Student: What chemical problem does this site on the DUF3244 domain-containing protein from a Chitinophagales bacterium pose?

Tutor: Its strands expose greasy side chains among charged and polar ones. A binder has to cover the former without stranding the latter away from water.

Student: The target is: MKFFSTLCALFLSVLFSRAQTKILDSFIDWPSGNLTVFLSDSLPVQSVQILIGSAPDSSDLSNQTFSLGTNLTEADNMLILPIGSFSHGDYYMDILVTVEGNTVAEMEYKATYSN

The starting design, a 69-residue minibinder, is: SEKLLTISDQGPPLITDPKGNVFHIATPEDQIEFMRIFIERAKERGAKTQEEAILAAVKEARELYERLQ

Structure prediction before any mutation:
């Protein structure tokens, strides 16, 4: 009885504890204005929202949404997004990825453009 | 075409051709190809999952830039 109950709980917990898509890392090529986002899997991406602020928790510089059929390039576990050109400085980035109708991952970080 | 690869500190690597002309990776396809090379190298070196391979690839790409300075 106890072993059977434990196995059922473990099995059900596996069924309901699906691995979630994560943002592993991101890179900005400042001269080209392209942002690369690396995901933990290659599930079809529905949309990506990119927020760029001049201060923590702000989005005063940019708020862009990319979706299927726009300037979003997806291959393997990579997304390439044309976010535009920025001058040298510090930026506060917030990346939100939606996969298969779910907001799956968010990454917040400070990015610095210097020579 | 023949290209030498270099990496910038803040983004995808620069492409240097055999004549010394320097290009940013201007297209998403160029960047995808470059990162695929590093991901495959990470798998050959023992990365067991795609996630491990990507994290190692990104680390190697950044370290290459530091060595080329």
């Amino acid at each position: 009885m106890k072993f059977f109950s434990t196995l059922c709980a473990l099995f059900l917990s596996v069924l309901f504890s699906r691995a979630q898509t994560k943002i592993l890392d991101s890179f900005i090529d400042w001269p080209s204005g392209n942002l690369t986002v690396f995901l933990s899997d290659s599930l079809p991406v529905q949309s990506v929202q990119i927020l760029i602020g001049s201060a923590p928790d702000s989005s005063d510089l940019s708020n862009q949404t990319f979706s299927l059929g726009t300037n979003l390039t997806e291959a393997d576990n990579m997304l390439i997004l044309p976010i535009g050109s920025f001058s040298h400085g510090d930026y506060y980035m917030d990346i939100l990825v939606t996969v298969e109708g779910n907001t799956v991952a968010e990454m917040e970080y400070k990015a610095t453009y210097s020579n | 075409s023949e290209k030498l690869l270099t990496i910038s500190d803040q983004g995808p690597p620069l492409i240097t051709d055999p004549k010394g002309n320097v290009f940013h990776i201007a297209t998403p396809e160029d960047q995808i190809e470059f990162m695929r090379i590093f991901i495959e190298r990470a798998k050959e070196r023992g990365a067991k999952t795609q996630e491990e391979a990507i994290l190692a690839a990104v680390k190697e790409a950044r370290e290459l830039y530091e060595r080329l300075q």

Tutor: All structures and binding changes here are computed, not measured. Each design modifies the incumbent, the best so far.

Student: Is the binder's Pro12 to Lys variant a poorer binder than the start?

Tutor: No, it is predicted to bind far better, and becomes the incumbent. Neither residue at this loop position holds on to the target, so the effect seems indirect. Elsewhere, binder Ala61, Tyr65 and Gln69 gain contacts with target Phe27, Asp29 and Ser114 respectively, while binder Gln50 loses its hydrogen bond to target Asn77.

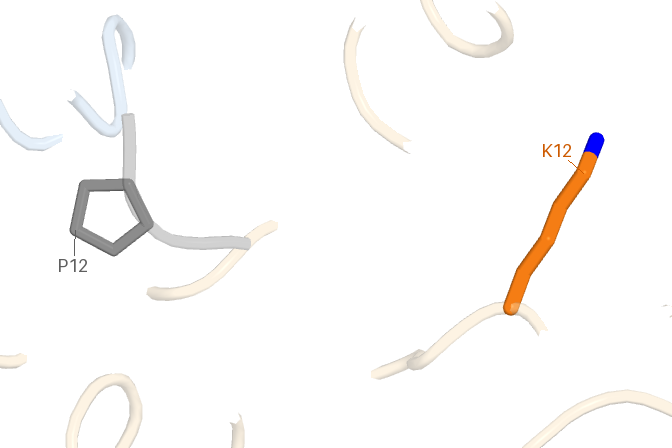
Pro12 to Lys, overlaid with no target residue nearby; close-ups show old side chains gray, new ones orange and target residues blue. Dashes in these pictures mark polar contacts in a single prediction; the text goes by what most predictions agree on, which may be fewer bonds.

Student: How do Lys12 to Pro, Thr16 to Val and Ile39 to Arg look for binding?

Tutor: Poor; predicted binding deteriorates sharply. None of these binder positions had a steady contact, and the variant has no reliable placement, so contacts cannot explain it.

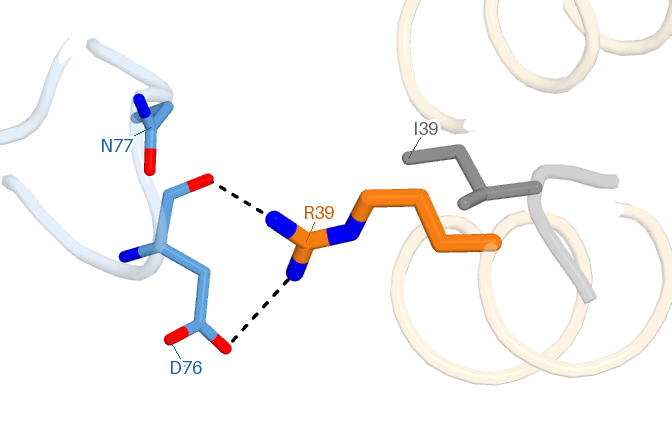
Ile39 to Arg, with target Asp76 and Asn77.

Student: After Lys12 to Pro, Met35 to Phe and Ile39 to Arg, does binding go down?

Tutor: No, it is predicted to go up, giving a new incumbent. In the binder's first helix, Met35 lay against target Phe38 and Met78; the broader Phe35 ring also reaches Phe27. Arg39 forms a salt bridge with target Asp76, which binder Arg36 relinquishes. Both plausibly help, though neither is isolated.

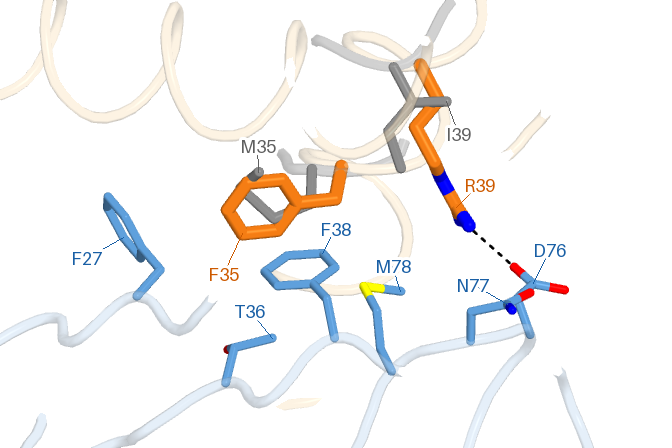
Met35 to Phe and Ile39 to Arg, with target Phe27, Phe38, Asp76 and Met78.

Student: How do Phe35 to Leu, Arg39 to Thr and Ile54 to Val affect recognition?

Tutor: Predicted recognition suffers badly, with no dependable binding arrangement. The ring and the positive charge are gone, and Val54 is shorter than the isoleucine that covered target Leu24 and Phe38 from the second helix. Any of these could matter.

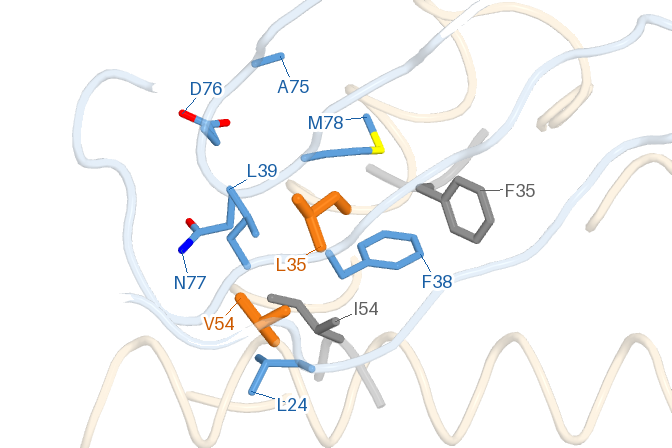
Phe35 to Leu and Ile54 to Val, with target Leu24, Phe38 and Met78.

Student: Is Thr6 to Val worth synthesizing for tighter binding?

Tutor: Probably not; predicted binding looks about the same, so the incumbent stays. This position in the binder's first strand makes no lasting target contact with either residue.

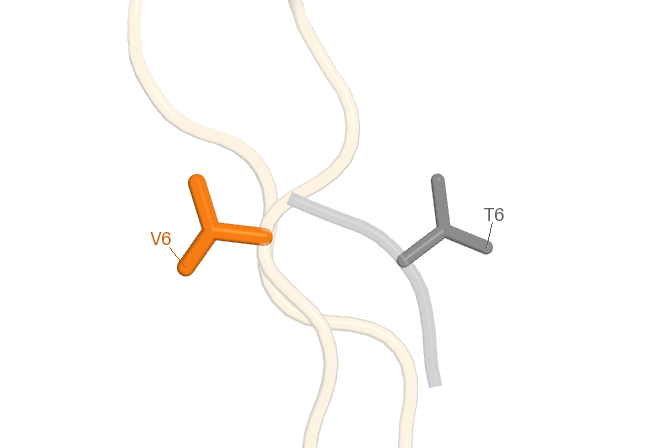
Thr6 to Val, overlaid with no target residue close enough to draw.

Student: Do Phe35 to Asn, Arg39 to Gln and Val58 to Ala make a poorer binder?

Tutor: Yes, far poorer in the prediction. Polar Asn35 retains only target Met78, and neutral Gln39 loses the salt bridge. In the second helix, Val58 covered target Asp25, Phe27 and Phe38, whereas alanine reaches just Phe38. Both aromatic rings probably end up less buried.

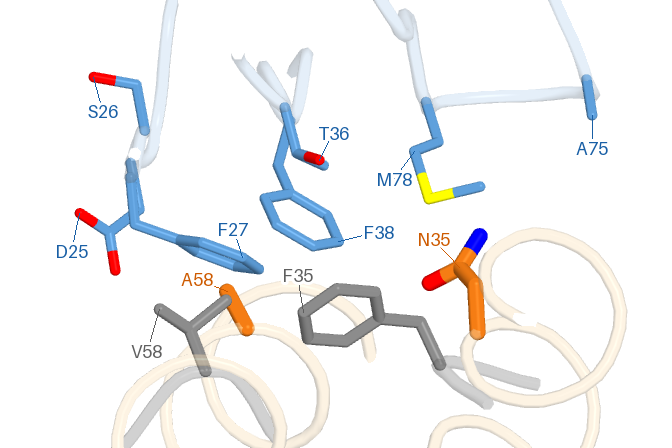
Phe35 to Asn and Val58 to Ala, with target Asp25, Phe27, Phe38 and Met78.

Student: How do Ile25 to Gln, Gln31 to Tyr and Leu55 to Val look?

Tutor: Poor; modelled binding deteriorates. Binder Gln31, in the first helix, hydrogen-bonded to target Thr36 and rested on Ile80; tyrosine bonds to target Asp29 and Ser32 instead. Shorter Val55 loses target Leu24, and position 25 loses its faint contacts. The new bonds apparently do not compensate.

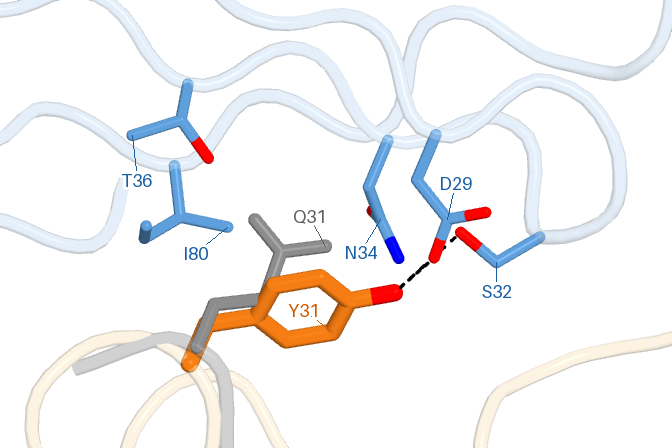
Gln31 to Tyr, with target Asp29, Ser32, Thr36 and Ile80.

Student: After Gln31 to Ala alone, does binding go down?

Tutor: No, it is predicted to stay roughly level, and the incumbent remains. Alanine only grazes target Thr36 and Ile80, so the glutamine's hydrogen bond seems dispensable here, perhaps because water serves as well.

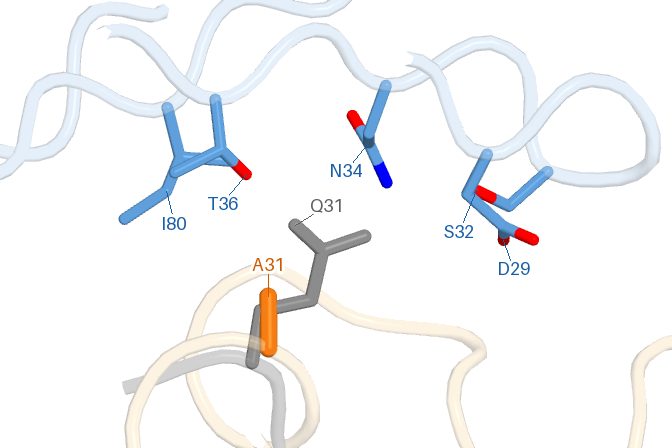
Gln31 to Ala, with target Thr36 and Ile80.

Student: What does Val58 to Ala alone do to recognition?

Tutor: Predicted recognition suffers severely, and the binder has no convincing position. Removing two methyl groups is enough, suggesting that valine fills an important space against target Asp25, Phe27 and Phe38.

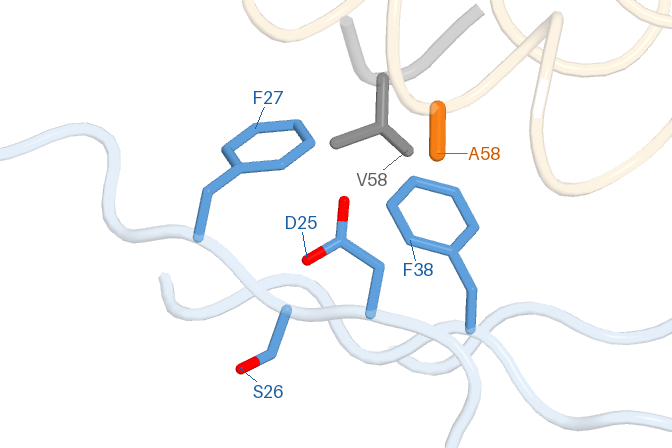
Val58 to Ala, with target Asp25, Phe27 and Phe38.

Student: Is a design with Leu5 to Ile, Thr6 to Val, Phe23 to Leu and Arg36 to Lys worth making?

Tutor: Yes, likely; predicted binding improves, and it becomes the incumbent. The three strand positions make no steady target contact, and Lys36 merely brushes target Asp76. The binder shifts, however, bringing its Ile7 and Pro13 onto target Phe27, and Pro13 onto Asp29, while losing some contacts with target Asn34, Thr73 and Ile80. Covering Phe27 may be the benefit, but no single substitution earns the credit.

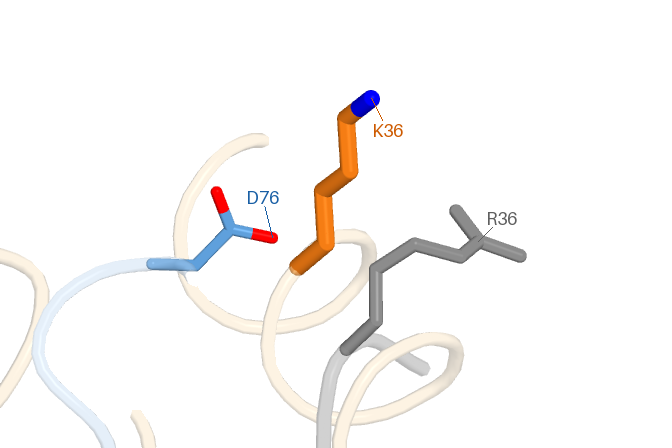
Arg36 to Lys, with target Asp76.

Student: Do Ile7 to Asp, Gln31 to Met and Glu51 to Arg make a poorer binder?

Tutor: Yes, a much poorer one is predicted. Charged Asp7 leaves target Phe27. Binder Glu51, in the second helix, paired with target Lys22 and lay on Leu24; arginine turns to target Ser40 and Asp41 as the binder shifts. Met31 reaches more hydrophobic residues, apparently without offsetting the losses.

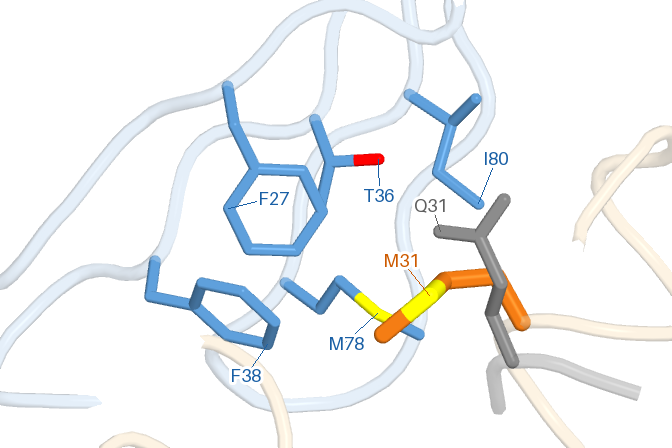
Gln31 to Met, with target Phe27, Phe38, Met78 and Ile80.

Student: How do Gln10 to Met, Pro13 to Asn, Pro28 to Ala and Ile32 to Asp look?

Tutor: Very poor; predicted binding deteriorates and the placement becomes uncertain. Binder Gln10 hydrogen-bonded to target Ser114, which methionine is ill-suited to do. The other three rested on target Phe27, Ile80 and Ala75 respectively, and smaller or more polar replacements probably suit those surfaces less.

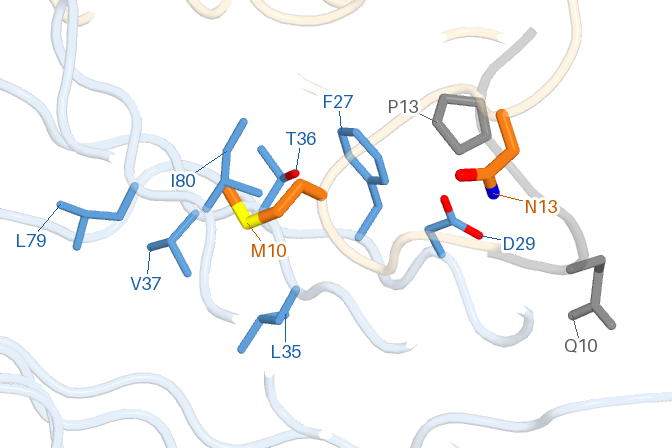
Gln10 to Met and Pro13 to Asn, laid onto the earlier pose, with target residues including Phe27 and Asp29.

Student: After Gln10 to Asp, His24 to Lys, Arg39 to Ile and Arg62 to Lys, does binding go down?

Tutor: Yes, steeply, in the prediction. Binder Lys62 preserves arginine's salt bridge to target Asp25 and hydrogen bond to the Ser26 backbone, and position 24 stays out of contact. Likelier causes are Ile39 losing target Asp76, Asp10 losing Ser114, and a shift that pulls binder Ile7 and Pro13 off Phe27.

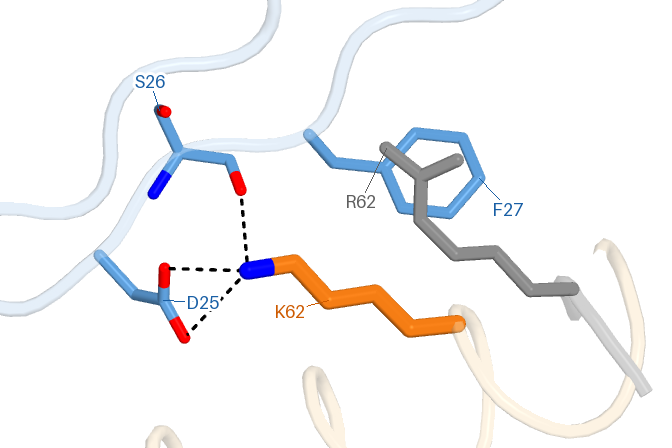
Arg62 to Lys, overlaid, with target Asp25, Ser26 and Phe27.

Student: How do Ile7 to Val, Phe35 to Met and Glu51 to Phe affect recognition?

Tutor: Modelled recognition suffers greatly. Val7 and Met35 both fall short of target Phe27, and Phe51 trades the salt bridge with target Lys22 for contact with Ser40. The binder shifts, and its Pro13 and Gln31 also leave Phe27, probably exposing much of that ring.

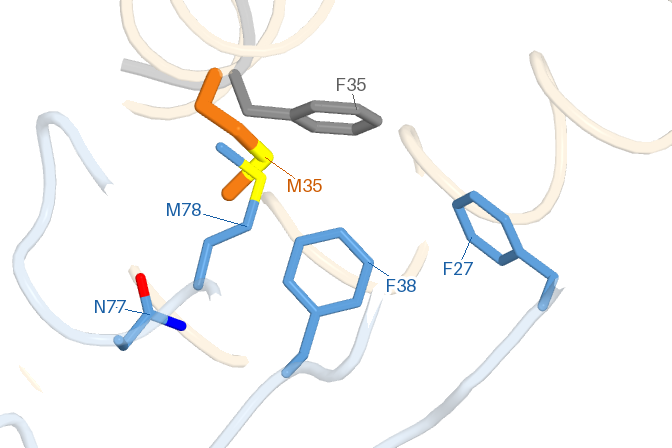
Phe35 to Met, with target Phe27, Phe38 and Met78.

Student: Is a design with Pro12 to Arg, Gln31 to Ile, Arg39 to Ile and Arg62 to Lys worth making?

Tutor: No, it is expected to bind far worse. Lys62 again keeps its target partners, but Arg12, Ile31 and Ile39 find no steady ones. The bridge to target Asp76 disappears and binder Ile7 and Pro13 slide off Phe27, a recurring combination that may explain the drop.

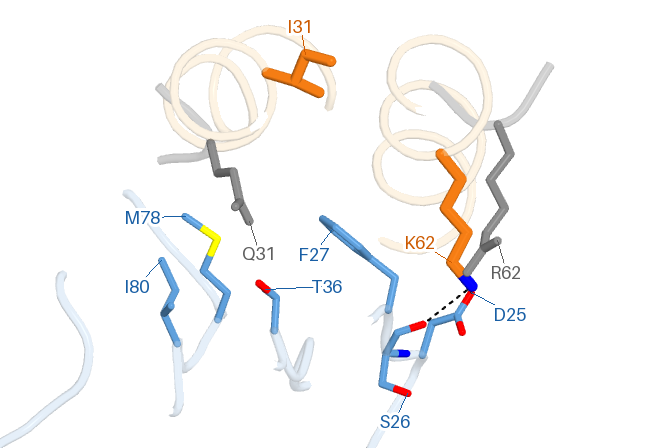
Arg62 to Lys and Gln31 to Ile, with target Asp25, Ser26, Thr36 and Ile80.

Student: Do Ile7 to Phe, Asp9 to Ala, Gln50 to Glu and Val58 to Asp make a poorer binder?

Tutor: Yes, far poorer by prediction, with no trustworthy pose. Asp58 would put a negative charge against target Phe38 and Asp25, making it a plausible culprit. But the substitutions also alter binder Ile7 on target Phe27, Gln50's hydrogen bond to target Asn77, and the lightly touching Asp9.

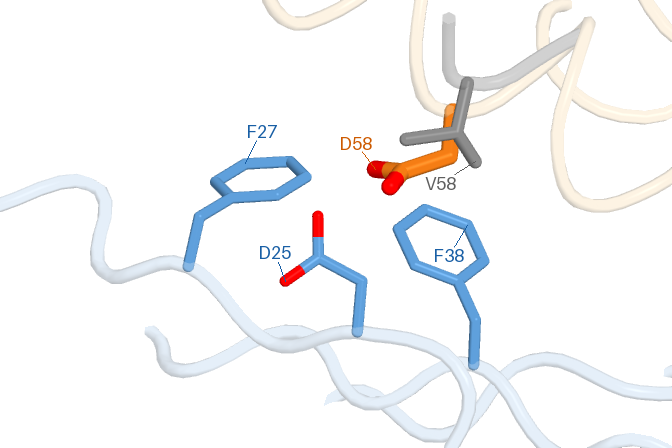
Val58 to Asp, with target Asp25, Phe27 and Phe38.

Student: Which design is best overall?

Tutor: The one carrying Leu5 to Ile, Thr6 to Val, Phe23 to Leu, Met35 to Phe, Arg36 to Lys and Ile39 to Arg. It is predicted to bind far better than the start, with a confidently modelled interface. Its sequence is: SEKLIVISDQGPPLITDPKGNVLHIATPEDQIEFFKIFRERAKERGAKTQEEAILAAVKEARELYERLQ

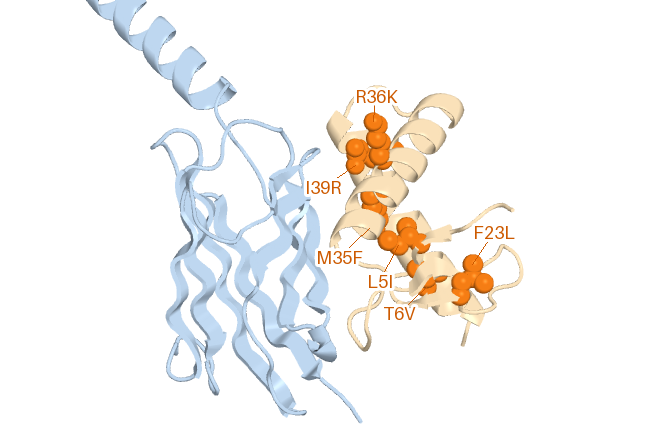
The final complex, target pale blue and binder pale orange, with side chains that differ from the start as orange spheres.

Student: So what does this target want from a binder?

Tutor: The predictions favor hydrophobic cover for target Leu24, Phe27, Phe38 and Met78, supplied by the binder's Phe35, Ile54, Leu55 and Val58, with Ile7 and Pro13 closing over Phe27. Val58 has the clearest individual support; evidence for the others comes from combined substitutions.

Around that patch they favor complementary charges: binder Arg39 for target Asp76, Glu51 for Lys22, and a positive residue at 62 for Asp25. Binder position 31 tolerated alanine where tested. They disfavor shrinking the central side chains or making them polar, removing those charge pairs, and shifting the binder so that target Phe27 is uncovered.